A lysine near the end of a helix stood at the centre of the site on the target, a helix-turn-helix protein from Pseudomonadota. The starting design, a 78-residue minibinder, met it with both hydrogen bonds and nonpolar packing.

Target sequence: MEPSQFRAWRKSMGYKQKEAAERLGLKKRMIQYYEKGDRDGKPVEIPKSVRLACYALSKGISDFDGEKPLKLEL

Starting binder sequence: SSPSEREREEIQRIMADVFARAEREFKGPEGRREVREARESFEELLEELRGEPHLAPLARTARKFRGMSAKEVLEILQ

The predicted pose of the binder on its target:
Amino acid sequence: MEPSQFRAWRKSMGYKQKEAAERLGLKKRMIQYYEKGDRDGKPVEIPKSVRLACYALSKGISDFDGEKPLKLEL
Amino acid sequence: SSPSEREREEIQRIMADVFARAEREFKGPEGRREVREARESFEELLEELRGEPHLAPLARTARKFRGMSAKEVLEILQ
């Protein structure tokens, strides 16, 4: 996931950077690093967990409480 | 036209109205600059989403922008 794609995701969701941070459970500064692609002169990669969370939010899933997937079919 | 082309056109129509409202509310050279920059940001967003088959999140966001203050819309787009 490229920095420009992450920024496009945030804007398409209608989030300010602070809102994106709250929705992802991150600090606002981390959103800024992901959108820039750089932290203190070093490349920043967007973690897989963050990429999956962006997708979940795009589908209207805001959280996972751990209870729903424990259905056993007999 | 395809469903994604119709959705893109709807988004563009909504956003044209949103930016027209912002131009009436944001006066002076600084206000005009902020609106211009937000328009440019929106065009960059559309270009980044070129080829995306489903624009439902952006369409919902554009509809929300109609009821949102122009200041807040511009903050999201910057």
């Amino acid at each position: 996931m490229e920095p420009s794609q992450f920024r496009a995701w945030r804007k398409s969701m209608g989030y300010k950077q602070k809102e994106a941070a709250e929705r992802l459970g991150l600090k606002k500064r981390m959103i800024q690093y992901y959108e820039k692609g750089d932290r203190d002169g070093k490349p920043v990669e967007i973690p897989k967990s963050v990429r999956l969370a962006c997708y979940a939010l795009s589908k209207g899933i805001s959280d996972f409480d751990g209870e729903k997937p424990l259905k056993l079919e007999l | 036209s395809s469903p994604s082309e119709r959705e893109r056109e709807e988004i563009q129509r909504i956003m044209a109205d949103v930016f027209a409202r912002a131009e009436r509310e944001f006066k002076g050279p600084e206000g005009r600059r902020e609106v211009r920059e937000a328009r440019e940001s929106f065009e960059e967003l559309l270009e980044e989403l070129r080829g995306e088959p489903h624009l439902a999140p952006l369409a919902r966001t554009a509809r929300k922008f109609r009821g949102m203050s122009a200041k807040e819309v511009l903050e999201i787009l910057q």

That lysine, target K11, was hydrogen-bonded to binder S41 and to the backbone of binder L77, with binder L45 lying against it. The binder's second helix ran past target S4, Q5 and A8, its third covered target S12 to G14, and its fourth reached the target loop from G14 to K16. Every structure described here, like every gain, loss or lack of change, was estimated by computation rather than measured.

## Round 1: G51A

Binder G51, in the loop between the second and third helices, had no lasting contact with the target. Changing it to alanine made the modelled interaction stronger, and this variant became the working design. A51 did not engage the target either, so contacts did not explain the gain. Alanine allows fewer backbone conformations than glycine and may have steadied the loop.

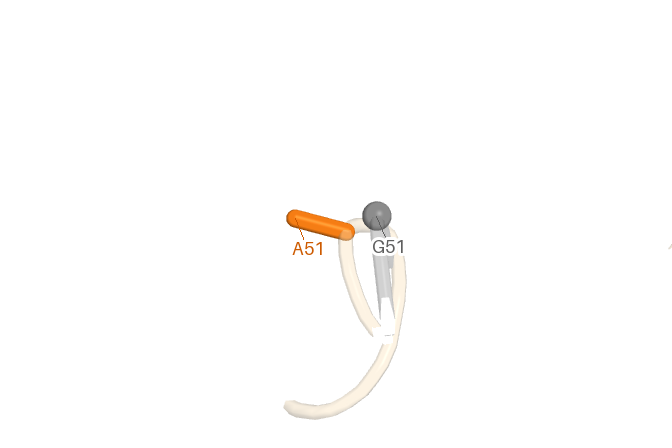
Binder G51A, with the old side chain in gray and the new one in orange; target residues, blue in close-ups, were too distant to draw. Here and below, any dashes link polar atoms that lie close in one sampled model; the discussion ignores those that don't recur across predictions.

## Round 2: T61N+I76F

Binder T61, in the third helix, hydrogen-bonded to the backbone of target S12 and G14 and rested on M13 and G14. Binder I76, in the fourth helix, lay against target G14 and Y15 while its backbone bonded to target R10. Replacing them with asparagine and phenylalanine brought a large predicted loss. The binder could no longer be placed reliably on the target. Both original residues were β-branched and sat against a glycine, where the target backbone is exposed, so a change of shape may have spoiled a close fit. The two effects could not be separated.

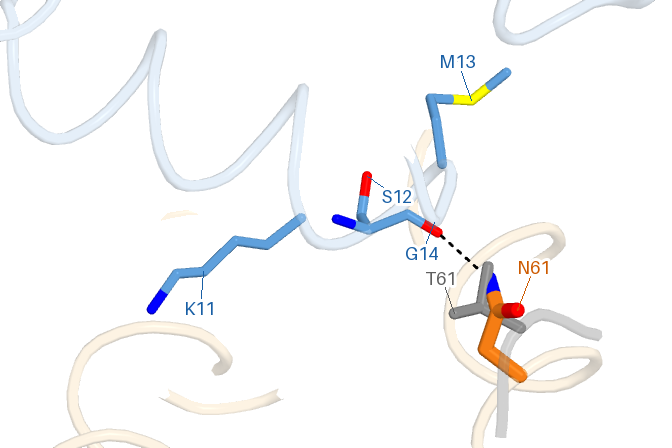
Binder T61N with target K11, S12, M13 and G14.

## Round 3: P53M

Methionine replaced binder P53, which sat at the start of the third helix without consistently touching the target. The modelled interface deteriorated sharply. M53 found no partner, and binder E48 lost its hydrogen bond to target S4 along with its packing against S4 and Q5. Proline often suits the first turn of a helix, and its removal in this setting may have shifted the neighbouring helix with nothing gained in return.

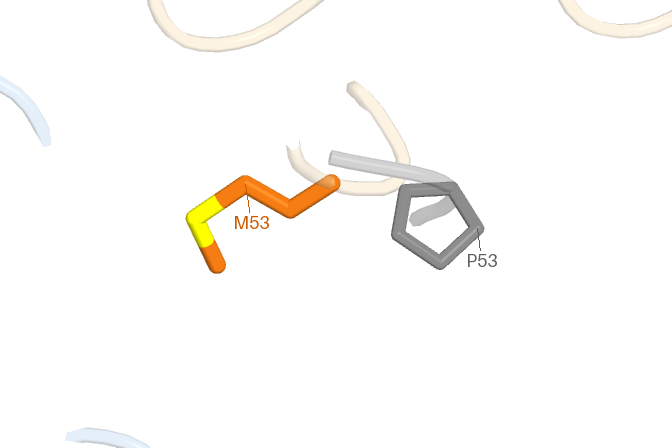
Binder P53M, with no target residue near enough to be drawn.

## Round 4: P57Q+I76F

Binder P57, a third-helix residue resting on target M13, became glutamine, while binder I76, against target G14 and Y15, became phenylalanine. The variant was expected to be a much weaker binder than the working design. No trustworthy bound arrangement emerged. Suspicion fell on I76F because round 2 shared it, although a contribution from P57Q could not be excluded.

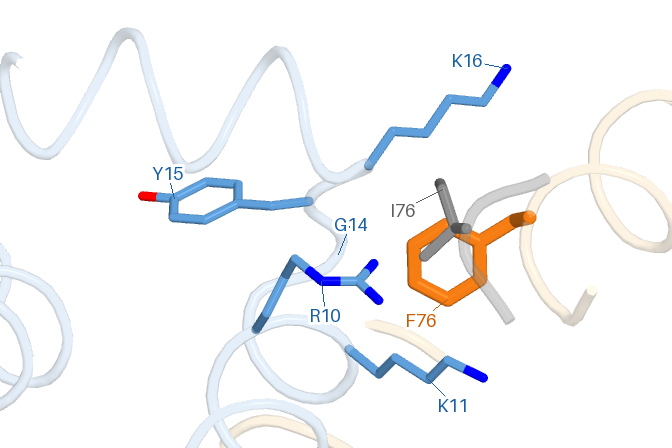
Binder I76F with target R10, K11, G14, Y15 and K16.

## Round 5: Q78W

The binder's C-terminal residue, Q78, whose backbone hydrogen-bonded to target R10, was changed to tryptophan. The modelled interaction became much weaker. The backbone of W78 bonded to target R7 instead, and the indole found no steady packing. A large aromatic group may have been hard to accommodate beside these arginines, but the exchange of partners alone hardly accounted for the size of the loss.

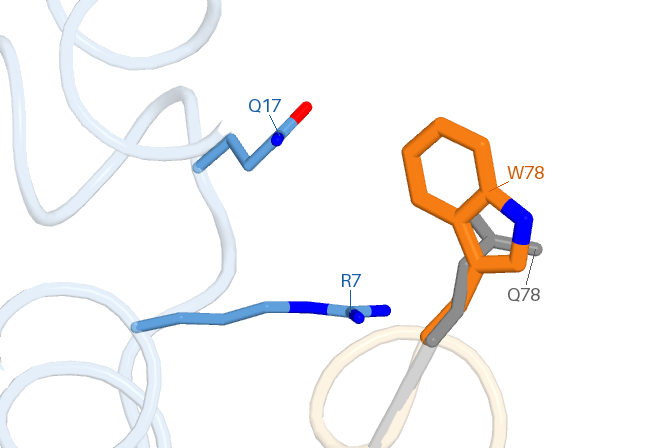
Binder Q78W with target R7 and Q17.

## Round 6: I76Y

Tyrosine was introduced at binder position 76, where isoleucine had covered target G14 and Y15 and made a backbone hydrogen bond to target R10. A large predicted loss followed, and the complex had no well-defined geometry. As a single mutation, this tied the damage to position 76. A long, flat ring probably could not fit where the compact isoleucine met the target loop, a reading that also suited the phenylalanine variants.

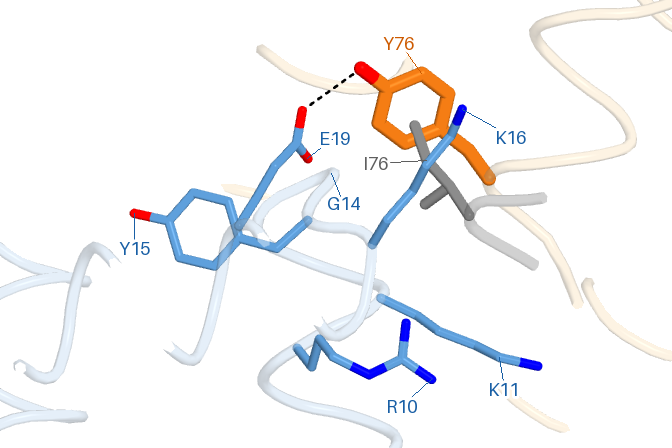
Binder I76Y with target R10, K11, G14, Y15, K16 and E19.

## Round 7: V18A+I76F

Binder V18, in the first helix and without a regular target partner, was shortened to alanine, and phenylalanine replaced binder I76 over target G14 and Y15. The modelled interface deteriorated severely, leaving the binder's position uncertain. V18A could have loosened the binder's own fold. The simpler inference was that the ring was at fault, since I76F had given the same result with three different companions.

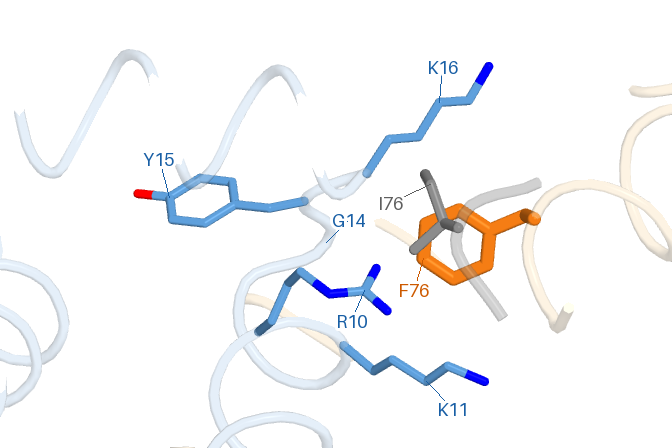
Binder I76F beside target R10, K11 and G14 to K16.

## Round 8: E48K+A70P

Binder E48, in the second helix, hydrogen-bonded to target S4 and lay along S4, Q5 and A8; binder A70, in the fourth, had no persistent contact. With lysine and proline in their respective places, the modelled interaction got weaker. K48 only grazed target S4 and A8. Binder T61 lost its hold on target G14, which binder K64 and F65 took up, and binder L45 reached target S12. Glutamate generally suits the N-terminal end of a helix, where target S4 lay, so reversing the charge may have displaced the binder. The proline could also have contributed.

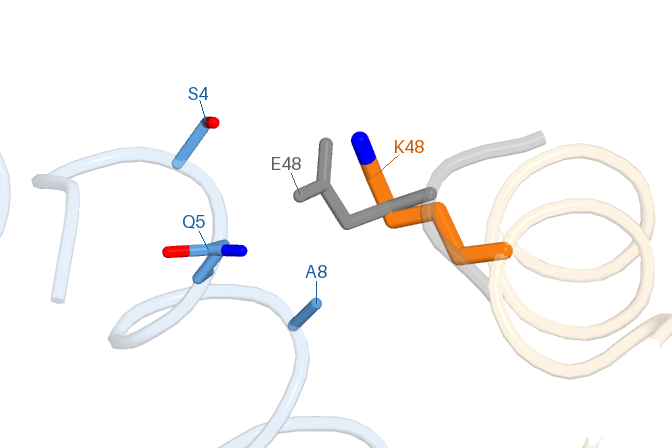
Binder E48K with target S4, Q5 and A8.

## Round 9: S41Q

Binder S41, the second-helix residue hydrogen-bonded to target K11, was lengthened to glutamine. Predicted binding was essentially unchanged, and the working design still carried G51A alone. Q41 kept the bond to target K11 and added one to target R7. Exposed hydrogen bonds compete with water, and the cost of ordering a longer side chain may have cancelled any benefit.

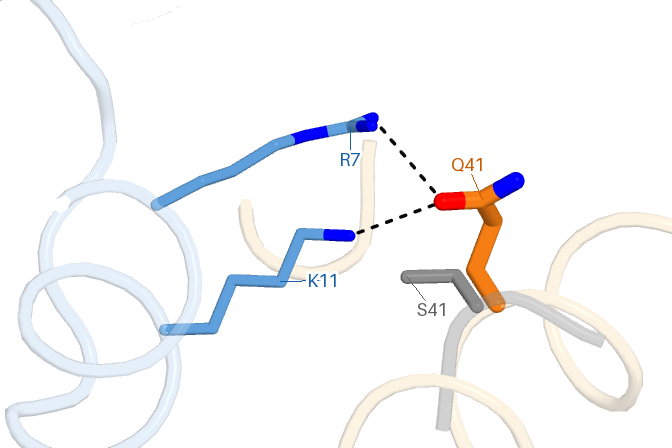
Binder S41Q with target R7 and K11.

## Round 10: P53M+P57N

Two prolines in the binder's third helix were replaced together: P53, which had no stable target contact, by methionine, and P57, which touched target M13, by asparagine. The modelled interface improved greatly, and both mutations joined G51A in the working design.

M53 now nestled against target Y55, S58 and K59, on a helix the starting design had not engaged. N57 preserved the contact with target M13 and hydrogen-bonded to the backbone of target S58. Binder L49 gained packing against target A8, as did binder R60 against target L74, whereas binder E48 left target Q5 and binder E75 lost its salt bridge to target K16.

Flexible, nonpolar methionine is well suited to a tyrosine ring and the aliphatic stem of a lysine. Yet P53M alone had been strongly unfavourable, so its value appeared to depend on position 57. Removing the second proline, or anchoring the helix through asparagine, may have brought M53 within reach. P57N was not examined alone.

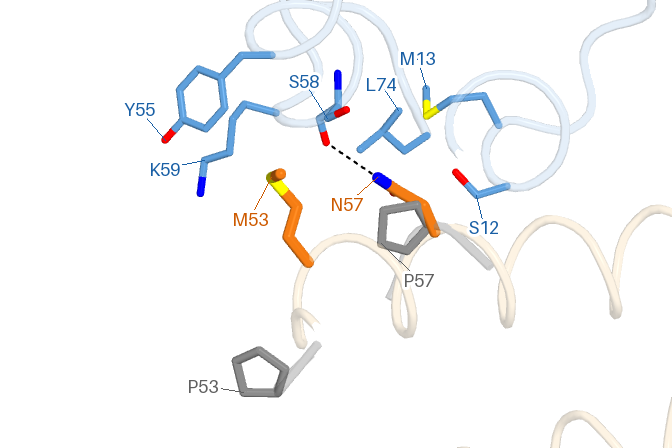
Binder P53M+P57N with target S12, M13, Y55, S58, K59 and L74.

## Round 11: I76E+L77Q

In the new working design, binder I76 lay across target G14, Y15 and K16, and the backbones of binder I76 and L77 bonded to target R10 and K11, respectively. Substituting glutamate and glutamine produced a large predicted loss. Q77 retained its backbone bond, but E76 kept only the packing against target K16 and came close to the negative charge of target E19. Binder E72 and E75 also lost their contacts with target K16. Lost nonpolar packing and charge repulsion were plausible causes, although the share due to L77Q was unknown.

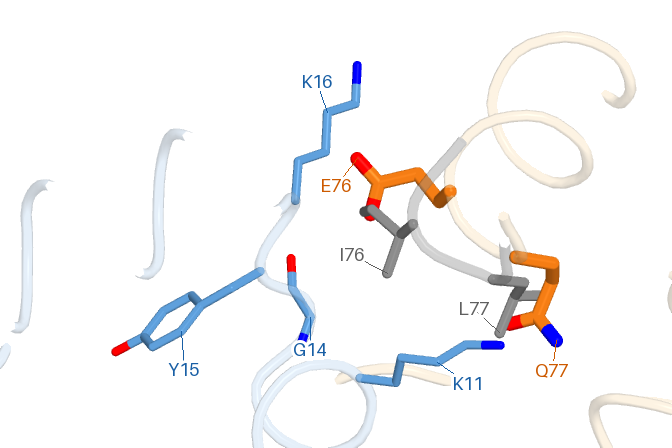
Binder I76E+L77Q with target K11, G14, Y15 and K16.

## Round 12: N57H

Histidine took the place of binder N57, which touched target M13 and bonded to the backbone of target S58. The result was expected to be a far weaker binder. H57 kept both interactions and even added packing against target S58. Elsewhere, however, binder M53 parted from target K59, binder R60 from target L74, and the backbone of binder Q78 from target R7. The bulkier ring may have preserved its own hydrogen bond at the cost of nudging the binder out of place.

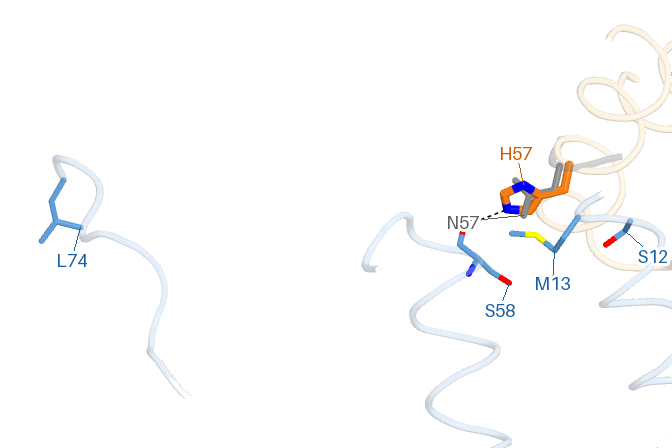
Binder N57H with target S12, M13, S58 and L74.

## Round 13: A56E+E75D

Binder A56, a third-helix residue with no sustained target contact, became glutamate, and binder E75, which leaned on target K16 from the fourth helix, became aspartate. The modelled interaction stayed about the same, and neither mutation was kept. E56 remained outside the interface and D75 still touched target K16, which suggested that a shorter acid could serve there.

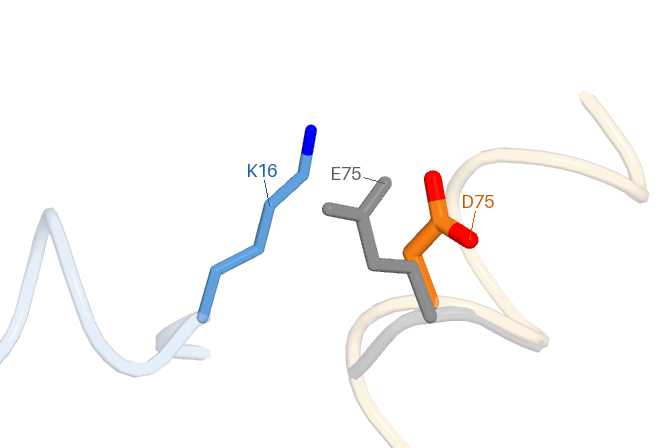
Binder E75D with target K16.

## Round 14: L58T

Binder L58, which sat against target S12 from the third helix, was exchanged for the smaller threonine. There was no appreciable predicted gain or loss, so leucine remained in the working design. T58 only brushed target S12, but binder L45 picked up that residue and binder L49 met target W9. Binder E75 traded packing for a salt bridge with target K16, while binder I76 lost touch with target K16 and binder Q78 with target R7. These adjustments seemed to balance out.

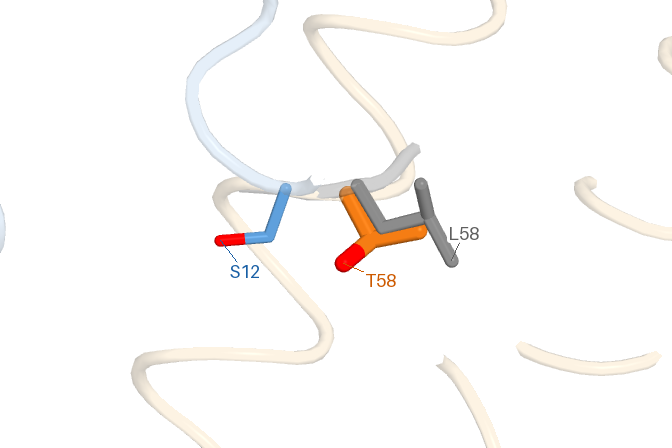
Binder L58T with target S12.

## Round 15: E75D+Q78N

Binder E75, against target K16, and binder Q78, bonded through its backbone to target R7, were each shortened by one methylene group. The modelled interface deteriorated. Both contacts survived, so they offered no explanation. Because E75D had been tolerated alongside A56E, Q78N or the combination was the more likely cause.

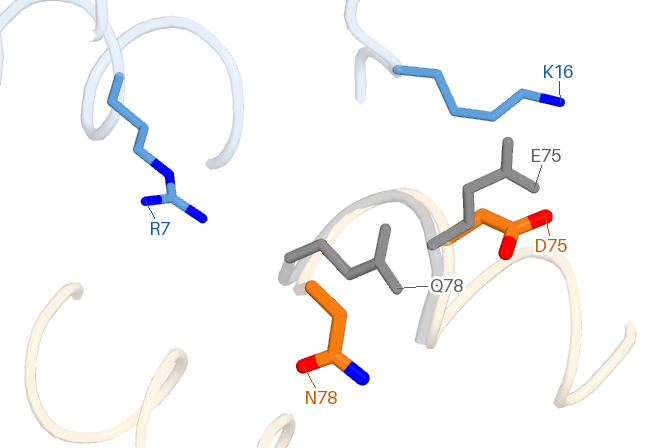
Binder E75D+Q78N with target R7 and K16.

## Round 16: M53S+E75D

Serine replaced binder M53, which covered target Y55, S58 and K59, and aspartate replaced binder E75 beside target K16. The modelled interaction weakened greatly. D75 still touched target K16, but S53 made no lasting contact, binder R60 left target L74, and binder E72 lost its salt bridge to target K16. Serine was probably too short and polar to stand in for methionine, although the pairing with E75D prevented a firm attribution.

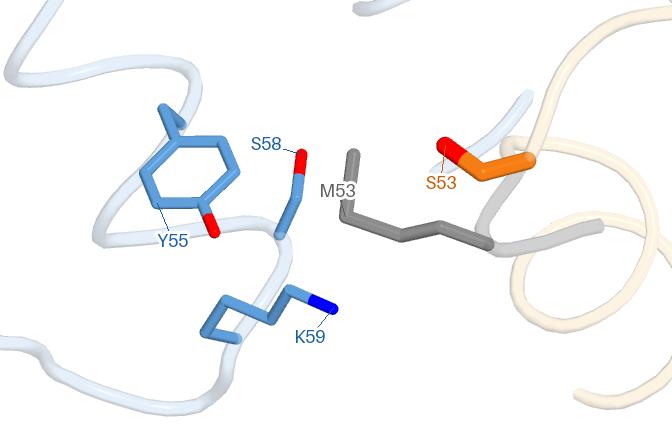
Binder M53S with target Y55, S58 and K59.

## The resulting design and the target's preferences

The best design was that of round 10, G51A+P53M+P57N. Its interface was modelled with confidence, and it was expected to be a much stronger binder than the starting design.

Final binder sequence: SSPSEREREEIQRIMADVFARAEREFKGPEGRREVREARESFEELLEELRAEMHLANLARTARKFRGMSAKEVLEILQ

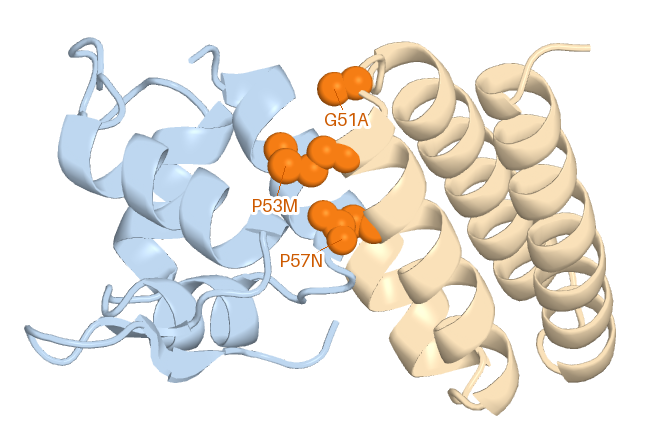
The whole final complex, with the target in pale blue, the binder in pale orange and the side chains that differed from the start as orange spheres.

The predictions favoured a binder that closely followed the target from R7 to K16 and also reached its helix at Y55 to K59. In the first region, binder L45 and L49 supplied nonpolar packing around target A8, and binder T61 bonded to the target backbone. The compact, aliphatic binder I76 covered the target loop, the backbone of binder residues 76 to 78 held target R7, R10 and K11, and acidic side chains at binder positions 72 and 75 accompanied target K16. The second region was best served by a long, flexible, nonpolar methionine at binder position 53 together with a small, hydrogen-bonding asparagine at 57. Alanine was preferred to glycine at binder position 51, while glutamine at 41 and threonine at 58 made little difference.

The predictions disfavoured aromatic rings at binder positions 57, 76 and 78, and methionine at 53 while proline remained at 57. Variants with an acid at binder position 76, lysine at 48, serine at 53, or asparagine at 61 or 78 were also predicted to bind more weakly, although each of those mutations was seen only in combination with another.